Scientist: How does an antibody grip a site made mostly of short side chains and backbone, with a methionine, a leucine and a histidine among the few larger handles? That is the problem posed by this largely helical patch of a DUF1877 domain-containing protein from Micromonosporaceae.

The target is: MWGSAAARSLGATFLPQLADITEENRGNLQVPPDRLGAFGQECTLLAENVDHLSAMTGYDRDRILHYLTNMQNAIERAKTVGGGIIIW

The starting antibody Fv is: VH: QVQLKESGPGLVAPSQSLSITCTVSGLSLTNYAINWVRQPPGKGLEWLGMIFHNGITVYNSTLKSRLSISKDNSKSQIFLKMNSLQTIDDARYYCVREEFKKFLWEYWGQGTLVTVSA VL: QAVVTQESALTTSPGETVTLTCRSSTGAVTKGHAANWVQEKPDHLFTGLIGATDNRVPGVPARFSGSLIGDKAALTITGAQTEDEAIYFCALLYKEQYVFGGGTKLTVL

Backbone model:
Amino acid sequence: MWGSAAARSLGATFLPQLADITEENRGNLQVPPDRLGAFGQECTLLAENVDHLSAMTGYDRDRILHYLTNMQNAIERAKTVGGGIIIW
Amino acid sequence: QVQLKESGPGLVAPSQSLSITCTVSGLSLTNYAINWVRQPPGKGLEWLGMIFHNGITVYNSTLKSRLSISKDNSKSQIFLKMNSLQTIDDARYYCVREEFKKFLWEYWGQGTLVTVSA
Amino acid sequence: QAVVTQESALTTSPGETVTLTCRSSTGAVTKGHAANWVQEKPDHLFTGLIGATDNRVPGVPARFSGSLIGDKAALTITGAQTEDEAIYFCALLYKEQYVFGGGTKLTVL
């Protein structure tokens, strides 16, 4: 879903990294503190276009929103402590 | 006013490559994608693939190995390349502008006829 | 692979309401299939009518409407005109793949 043409066509660059897995990196996404704002904007943009994402990919829209909400919550926690994020 | 115009070779020899150019007003707009569609003589429509404003492509899975779609924003042009043509590829080829977030296929080109002939 | 099925031909008269349908081999057509309707007139003239099931393309006459009826996508022409005689194609979206139906020839007598 995150590596889909639908996500990339909306301008996503952070979440597609989860789909670019090798055995060595295991598809993790690392976002340093100075990039948290941009990542948050990406999550918001994808959530605003969830119906398009759901239609294009066939994934359930409420699940897409659930994942995006979890990521936004993680961003807020990371900002509070001045750290970055790693997503597996 | 939005306009699309396809320009192709007309006649292609078997096993050769097809190149078609679509000239599109408004190509660089963030809400639009260009689809390629073909219609064999006397038959229905087949979707070939699409390219989004930012260059992301999707191809018809049954044709993917033979297709390439690219663009040149400075010339307002979209390119379709198809390899290994056979007579089954005889068709009128169309480019279509889509407002992709709304799934609206707004404007169609006039189409260009391609015939594969020895 | 999914197959999209439309009526081969329908006949109507000026002023009548006619409904064209679009069926999916995979089951009920939903909003997620983003049904698209296009019109083909003589000399290969294609015009987009409806996208995302029920969104009319700007400039398309209000007599054209899209909907879901039962398990199918539908194009309804309310008060058909003689110039509406054409072939109508639907397309459904399946995981980033568009699939066209075979087209419906509408005759207006």
């Amino acid at each position: 879903m995150w590596g889909s043409a639908a996500a990339r066509s909306l301008g996503a660059t952070f979440l597609p990294q989860l789909a670019d897995i090798t055995e060595e990196n295991r598809g993790n996404l690392q976002v340093p503190p100075d990039r948290l704002g941009a990542f948050g904007q990406e999550c918001t943009l994808l959530a605003e276009n969830v119906d398009h994402l759901s239609a294009m990919t066939g994934y359930d829209r409420d699940r897409i929103l659930h994942y995006l909400t979890n990521m936004q919550n993680a961003i807020e926690r990371a900002k509070t402590v001045g750290g970055g994020i790693i997503i597996w | 006013q939005v306009q699309l115009k396809e320009s192709g070779p007309g006649l292609v020899a078997p096993s050769q490559s097809l190149s078609i150019t679509c000239t599109v007003s408004g190509l660089s707009l963030t809400n639009y994608a260009i689809n390629w569609v073909r219609q064999p003589p006397g038959k229905g429509l087949e979707w070939l693939g699409m390219i989004f404003h930012n260059g992301i492509t999707v191809y018809n899975s049954t044709l993917k190995s033979r297709l390439s779609i690219s663009k040149d924003n400075s010339k307002s042009q979209i390119f379709l390349k198809m390899n290994s043509l056979q007579t089954i590829d005889d068709a009128r080829y169309y480019c279509v502008r889509e407002e992709f977030k709304k799934f609206l296929w707004e404007y169609w080109g006039q189409g260009t006829l391609v015939t594969v002939s020895a | 692979q999914a197959v999209v099925t439309q009526e081969s031909a329908l006949t109507t008269s000026p002023g009548e309401t006619v409904t064209l349908t679009c069926r999916s081999s995979t089951g009920a057509v939903t909003k997620g299939h983003a049904a698209n309707w296009v019109q083909e007139k003589p000399d290969h003239l294609f015009t987009g009518l409806i996208g995302a099931t029920d969104n009319r393309v700007p400039g398309v006459p209000a007599r054209f409407s899209g909907s879901l009826i039962g398990d199918k996508a539908a194009l309804t022409i309310t008060g058909a005109q003689t110039e509406d005689e054409a072939i109508y194609f639907c397309a459904l979206l399946y995981k980033e793949q568009y699939v066209f139906g075979g087209g419906t020839k509408l005759t207006v007598l």

Colleague: Numbering runs sequentially along each chain, without an antibody scheme. Residues marked heavy or light are the antibody's, and the rest are the target's. All structures and outcomes here are computed, so real binding may differ.

Scientist: What does heavy p.Lys101Leu, in CDR-H3, do?

Colleague: It is predicted to be harmless, ranking about level with the start, which stays the running best. The lysine lies against Asn49, whereas the leucine meets His52. Neighbouring heavy Phe100 gains contact with Ser9 and Leu10 but loses its backbone hydrogen bond to His52, and light Leu93 leaves Ala55. These changes may cancel out.

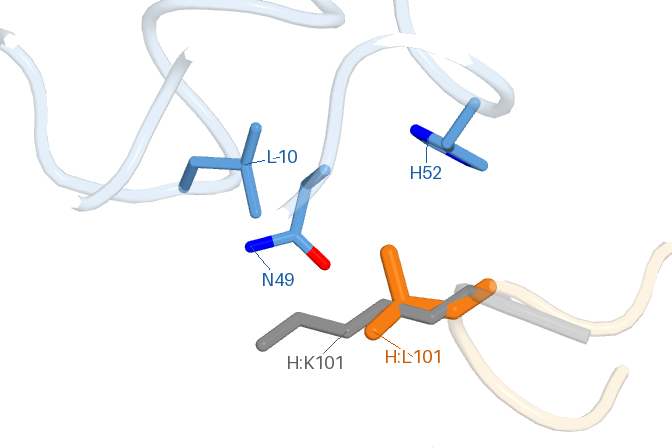
Heavy p.Lys101Leu near Leu10, Asn49 and His52, with the old side chain gray, the new one orange and target residues blue. Each close-up shows one of several predicted models, with close polar atoms joined by dashes; a bond that most other predictions lack is treated as absent in the text.

Scientist: And heavy p.Lys101Leu together with light p.Leu93Ile, in CDR-L3?

Colleague: This variant ranks better, and both edits enter the running best. Heavy Leu101 now reaches Leu10, Asn49 and His52, while light Ile93 keeps Met56 and gives up Ala55. Heavy Phe100 makes the same trade as before, and light Glu96 adds Thr57. Since the heavy edit alone is neutral, the isoleucine makes the difference in this pairing, perhaps by letting the loops settle more snugly.

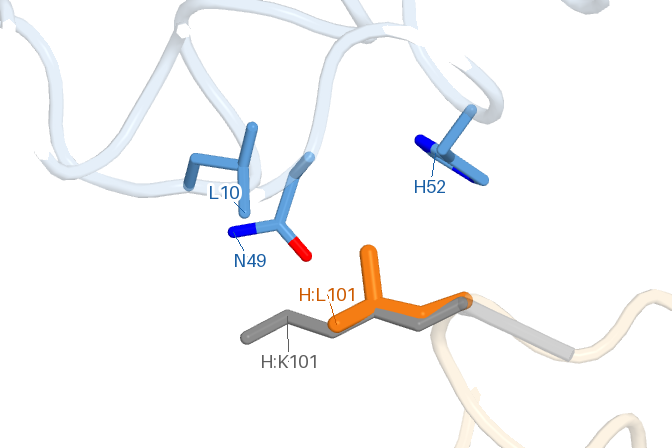
Heavy p.Lys101Leu with target Leu10, Asn49 and His52.

Scientist: What about heavy p.Phe100Tyr and p.Leu101Glu, with light p.Gly32Ser in CDR-L1?

Colleague: The variant scores far below the running best and has no reliable placement on the target. Before the edits, the heavy pair covers Ser9, Leu10, Asn49 and His52, and light Gly32 grazes Ala55. A carboxylate beside Leu10 could be costly to strip of water, but the edits cannot be separated here.

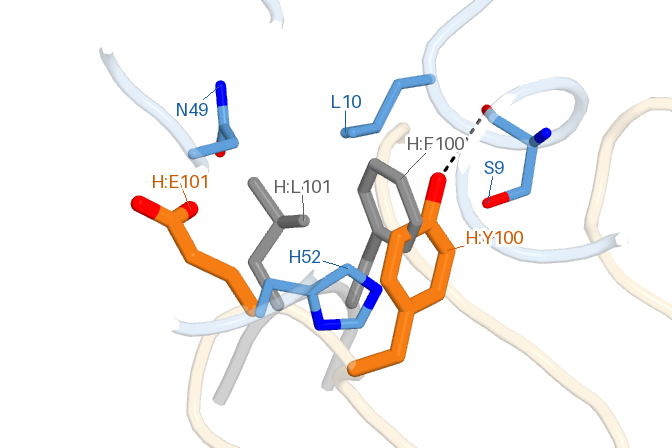
Heavy p.Phe100Tyr and p.Leu101Glu beside Ser9, Leu10, Asn49 and His52.

Scientist: How does heavy p.Ala33Val, in CDR-H1, fare with light p.Gly32Lys and p.Ala35Val?

Colleague: The combination is superior by the score, so all three edits are carried forward. Where the glycine only skims Ala55, light Lys32 rests against it and hydrogen-bonds to the Gly58 backbone. Neither valine position has a lasting target contact before or after. The lysine's reach may help, or the valines may brace the loops, and no edit can take sole credit.

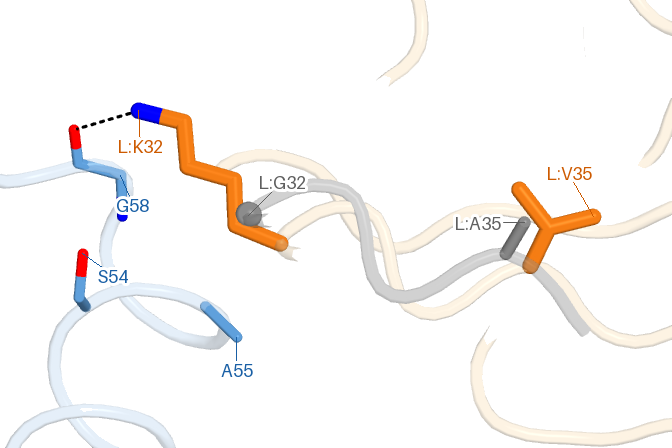
Light p.Gly32Lys and p.Ala35Val, with target Ser54, Ala55 and Gly58.

Scientist: What happens with heavy p.Phe100Tyr alone?

Colleague: It ranks about the same, and the running best keeps phenylalanine. Tyrosine preserves the contacts with Ser9 and Leu10 and adds hydrogen bonds to their backbone and to the Ser9 side chain. Those bonds may merely replace bonds to water. This also suggests that tyrosine alone does not account for the earlier three-edit setback.

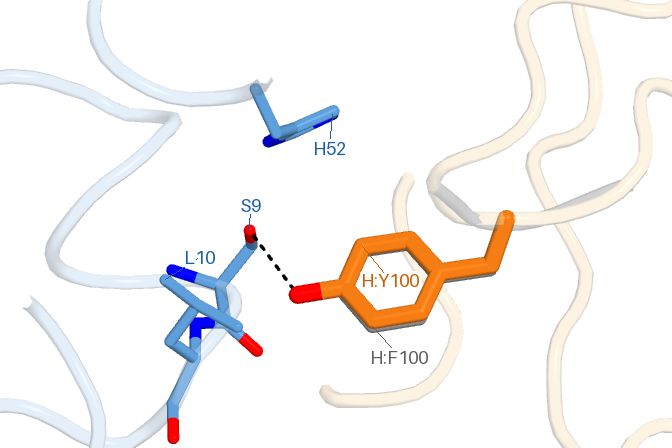
Heavy p.Phe100Tyr near Ser9, Leu10 and His52.

Scientist: Take heavy p.Asn54Asp and p.Ile56Phe, in CDR-H2, with light p.Glu96Asp.

Colleague: They are predicted to be very harmful together, leaving the complex uncertain. In the running best, heavy Asn54 hydrogen-bonds to the backbone of Arg8 and Ser9, and heavy Ile56 lies over Ala5, Arg8 and Ser9. Light Glu96 bonds to the backbone of Ala5, Ala6 and Met56. Aspartate lacks asparagine's donor group and glutamate's reach, and phenylalanine is bulkier than isoleucine, so any of the edits could matter.

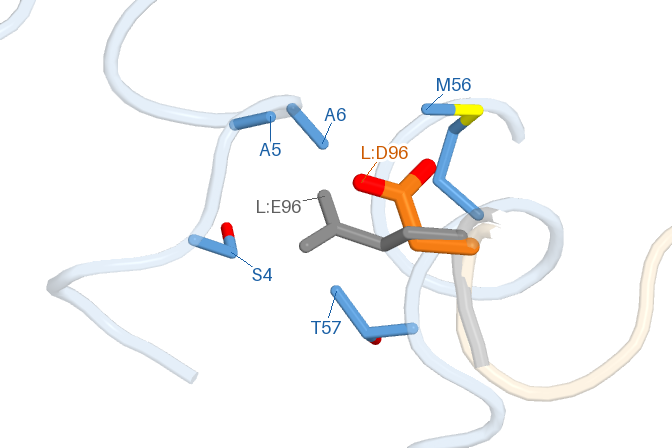
Light p.Glu96Asp overlaid on the earlier pose, near Ser4, Ala5, Ala6, Met56 and Thr57.

Scientist: Suppose light p.Glu96Asp comes with heavy p.Leu101Phe and p.Phe103Glu instead.

Colleague: That ranks far worse than the running best, with no dependable binding arrangement predicted. Heavy Phe103 normally covers His52, Ala55 and Met56, so glutamate would put a charge on a largely nonpolar surface. A ring replacing heavy Leu101 might also crowd His52, and light position 96 is again shortened. The blame cannot be divided.

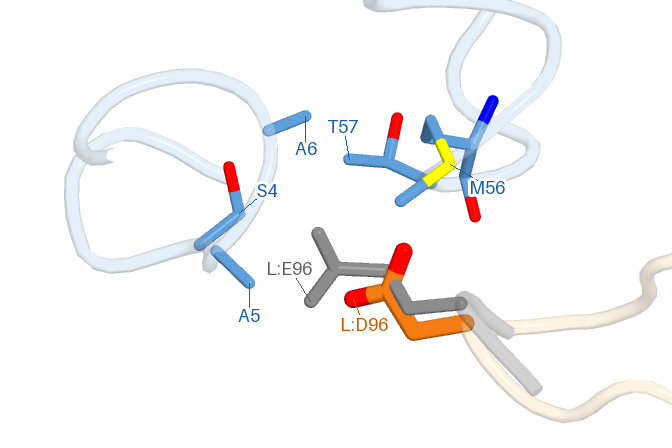
Light p.Glu96Asp set on the earlier pose, beside Ser4, Ala5, Ala6, Met56 and Thr57.

Scientist: What of heavy p.His53Gln with light p.Lys32Phe and p.Glu96Thr?

Colleague: This variant is greatly inferior by the score, and its position on the target is unresolved. Heavy His53, in CDR-H2, only brushes Ser9 beforehand. A phenylalanine side chain cannot make light Lys32's bond to Gly58, and threonine may fall short of the helix start at Ala5 and Ala6, where exposed backbone amides suit a carboxylate. Light Glu96 looks important, though it has changed only alongside other residues.

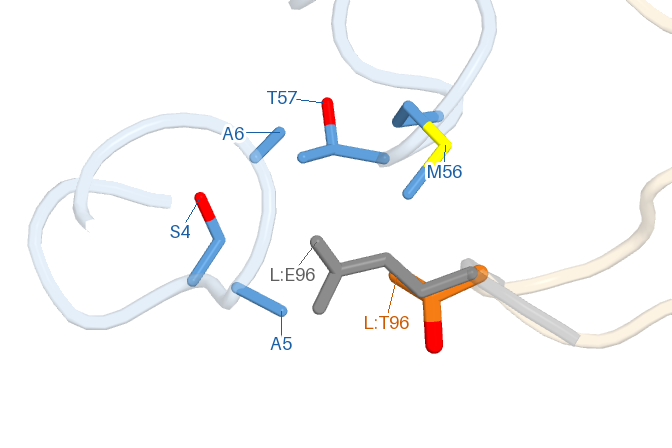
Light p.Glu96Thr superimposed on the earlier pose, with Ser4, Ala5, Ala6, Met56 and Thr57.

Scientist: How about heavy p.Phe52Val, in CDR-H2?

Colleague: It scores roughly level with the running best and is not adopted. Valine touches Ser9, as phenylalanine does, so this small contact apparently needs no aromatic ring.

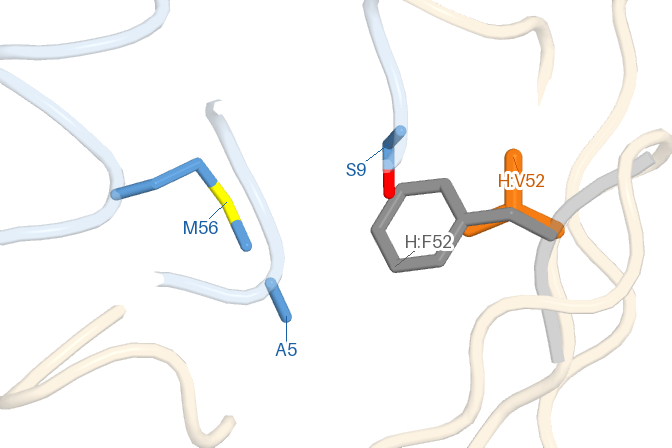
Heavy p.Phe52Val with Ala5, Ser9 and Met56.

Scientist: And heavy p.Leu101Ile?

Colleague: It is predicted to be severely harmful. Leucine sits against His52 in the running best, but with isoleucine no trustworthy complex emerges. The two are isomers, which points to shape rather than greasiness. Isoleucine branches next to the backbone, where it may crowd its neighbours or alter the CDR-H3 conformation.

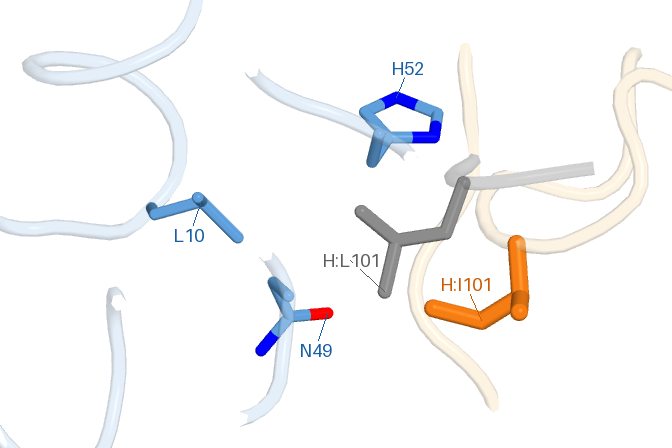
Heavy p.Leu101Ile beside Leu10, Asn49 and His52.

Scientist: Where do heavy p.Phe52Thr, p.Asn54Val and p.Phe100Met land?

Colleague: Together they score far below the running best. Heavy Thr52 gains a hydrogen bond to Ser9, but heavy Val54, while still touching Ser9, loses the asparagine's bonds to the Arg8 and Ser9 backbone. Heavy Met100 keeps Ser9, drops Leu10 and makes a backbone bond to His52. Heavy Leu101 also leaves His52, and light Glu96 leaves Thr57. The new bonds seem not to repay these combined losses.

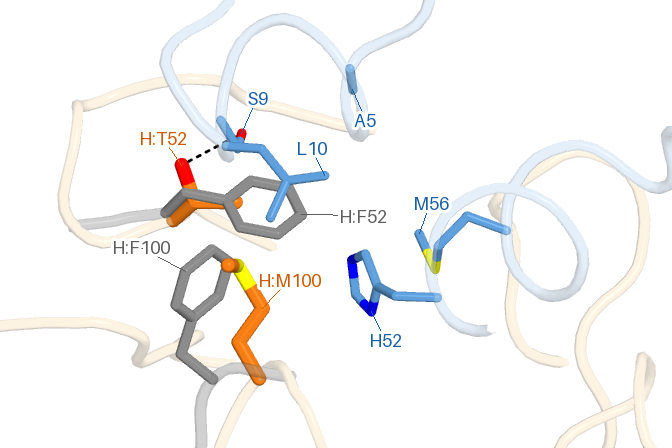
Heavy p.Phe100Met and p.Phe52Thr among Ala5, Ser9, Leu10, His52 and Met56.

Scientist: What is expected of heavy p.Asn54Tyr with p.Phe103Thr?

Colleague: The pair ranks much worse, and the antibody cannot be placed with confidence. Tyrosine replaces the compact amide that holds the Arg8 and Ser9 backbone, while threonine offers much less surface than the ring covering His52, Ala55 and Met56. Each helix may lose an anchor, though either edit could be enough.

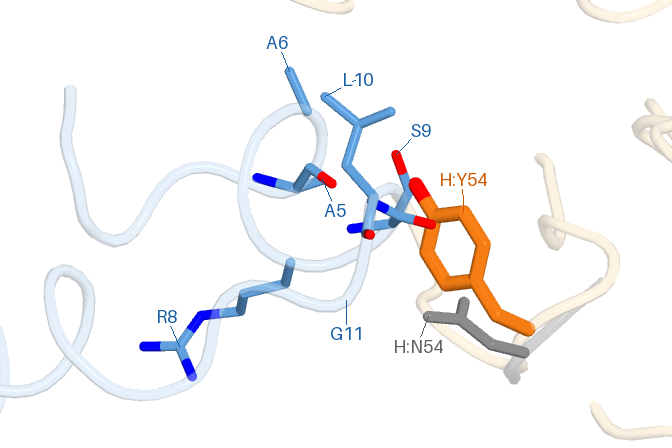
Heavy p.Asn54Tyr laid onto the earlier pose, near Arg8, Ser9, Leu10 and Gly11.

Scientist: What does heavy p.Leu101Gly do?

Colleague: It is inferior to the running best by the score. Leucine's contact with His52 dwindles to a faint touch, and glycine may also loosen the loop. The drop is smaller than with isoleucine, suggesting that a misfitting side chain costs more here than an absent one.

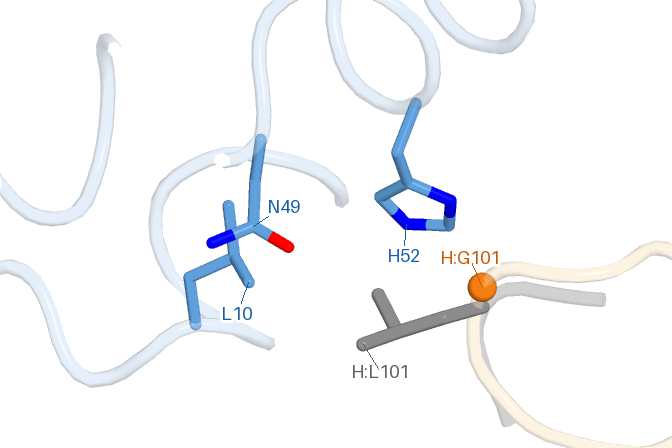
Heavy p.Leu101Gly with Leu10, Asn49 and His52.

Scientist: And light p.Thr53Arg, in CDR-L2?

Colleague: It is predicted to be helpful and joins the running best. Neither threonine nor arginine makes a persistent contact with the target, and light Lys32 actually loses its bond to Gly58. The contacts do not explain the gain, although it does suggest that this bond is dispensable.

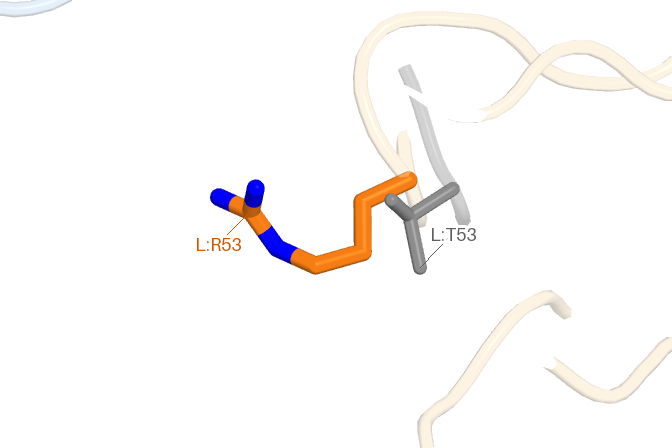
Light p.Thr53Arg, with no target residue near enough to be drawn.

Scientist: How does heavy p.Phe52Leu do with light p.Lys32Arg?

Colleague: The variant scores far below the new running best. Heavy Leu52 still meets Ser9, but light Arg32 presses against Arg61, bringing positive charges together, where the lysine just skims Ala55. Heavy His53 gains a bond to the Ser9 backbone as heavy Asn54 loses its own, and heavy Leu101 leaves Leu10. Given the earlier tolerance of valine at heavy position 52, repulsion is a plausible but unproven cause.

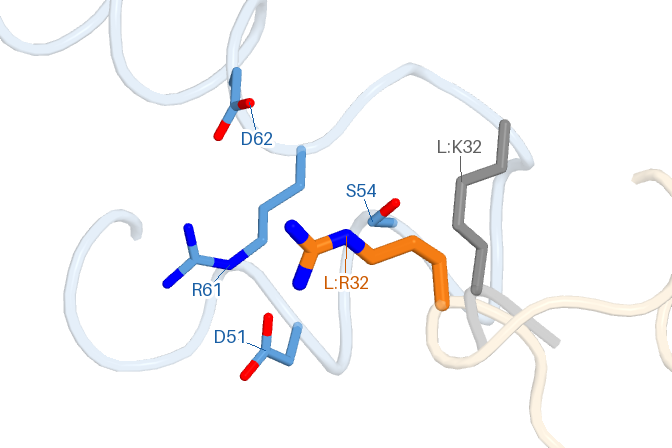
Light p.Lys32Arg near Asp51, Ser54, Arg61 and Asp62.

Scientist: What about heavy p.Phe52Tyr with p.Leu101Arg?

Colleague: By the score, that is far inferior. Heavy Tyr52 keeps Ser9 and adds Ala5, while heavy Arg101 exchanges leucine's contacts with Leu10 and His52 for a hydrogen bond to Asn49. Heavy Phe100 shifts from Ser9 toward His52, and heavy Ile56 picks up Ser9. The lost nonpolar fit may be responsible, but the tyrosine is not tested separately.

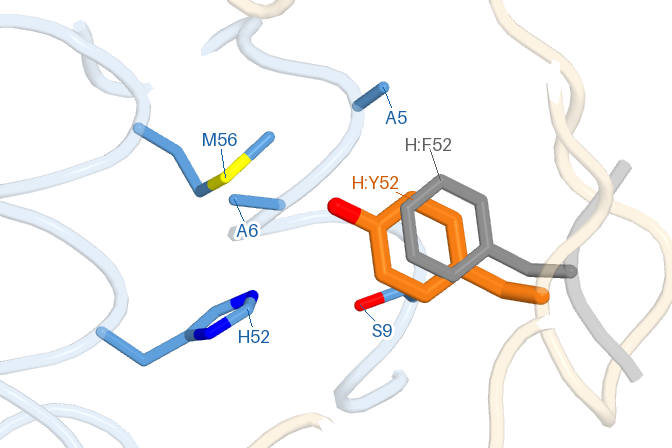
Heavy p.Phe52Tyr with Ala5, Ala6, Ser9, His52 and Met56.

Scientist: And heavy p.Leu101Asn by itself?

Colleague: It ranks far worse than the running best. Asparagine resembles leucine in outline, still touches His52 and forms hydrogen bonds to Asn49 and His52, yet it loses Leu10. The amide may pay more for leaving water than those bonds return, so shape alone seems insufficient here.

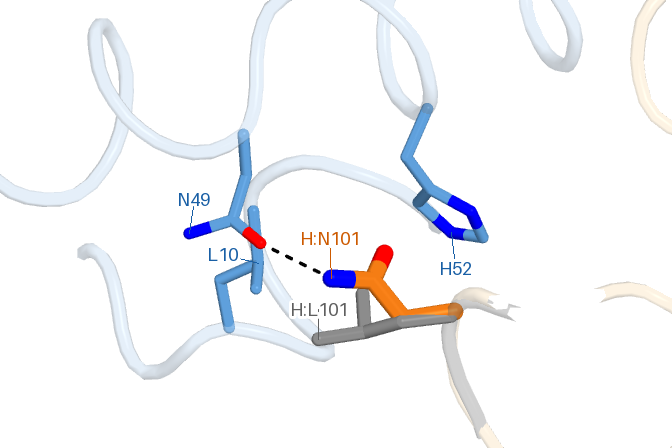
Heavy p.Leu101Asn next to Leu10, Asn49 and His52.

Scientist: What comes of heavy p.Leu101Lys and p.Phe103Ala, with light p.Lys95Leu in CDR-L3?

Colleague: The set is predicted to be highly harmful and yields no credible complex. It removes the leucine touching Leu10 and His52 and the ring over His52, Ala55 and Met56, whereas light Lys95 only grazes Met56 to begin with. Lysine matches leucine in the starting background, so losing the ring is the likelier cause, though that edit is not isolated.

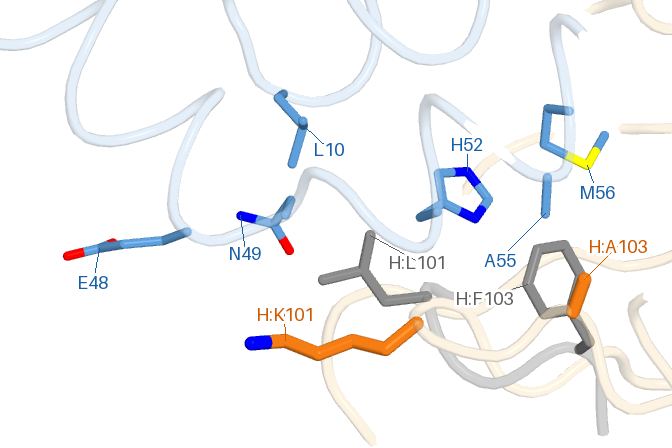
Heavy p.Leu101Lys and p.Phe103Ala among Leu10, Asn49, His52, Ala55 and Met56.

Scientist: Which design is best overall?

Colleague: It carries heavy p.Ala33Val and p.Lys101Leu with light p.Gly32Lys, p.Ala35Val, p.Thr53Arg and p.Leu93Ile. It ranks far better than the start, and its interface is predicted with confidence.

Its sequence is: VH: QVQLKESGPGLVAPSQSLSITCTVSGLSLTNYVINWVRQPPGKGLEWLGMIFHNGITVYNSTLKSRLSISKDNSKSQIFLKMNSLQTIDDARYYCVREEFLKFLWEYWGQGTLVTVSA VL: QAVVTQESALTTSPGETVTLTCRSSTGAVTKKHAVNWVQEKPDHLFTGLIGARDNRVPGVPARFSGSLIGDKAALTITGAQTEDEAIYFCALIYKEQYVFGGGTKLTVL

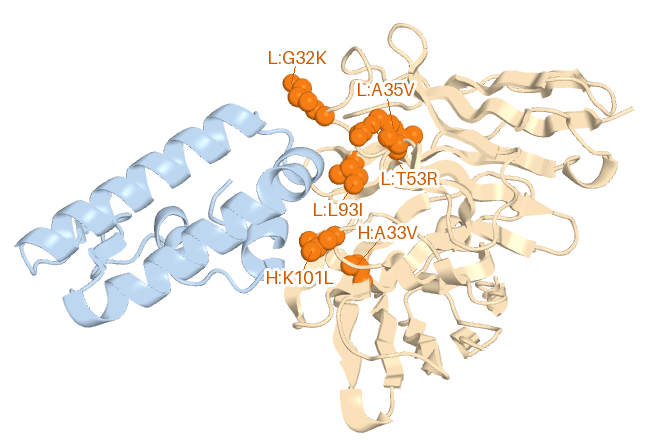
The whole final complex, with the target pale blue, the antibody pale orange and side chains that differ from the start as orange spheres.

Scientist: So what does this target want from a binder?

Colleague: The predictions favor nonpolar cover for its side chains and well-placed polar groups for its backbone. Heavy Phe103 lies over His52, Ala55 and Met56, with light Ile93 also on Met56. Heavy position 100 takes phenylalanine or tyrosine against Ser9 and Leu10, and heavy position 101 does best with leucine against Leu10 and His52. Heavy Ile56 covers Ala5 and Arg8, while heavy position 52 accepts phenylalanine or valine at Ser9.

The polar anchors are heavy Asn54, on the Arg8 and Ser9 backbone, and light Glu96, on the backbone of Ala5, Ala6 and Met56. Every variant that changes either of them or heavy Phe103 ranks far worse, though always with other edits present.

The predictions argue against isoleucine, asparagine or glycine at heavy position 101 and, less certainly, against bringing a positive charge close to Arg61. They give no reason to pursue extra hydrogen bonds at the expense of a close nonpolar fit.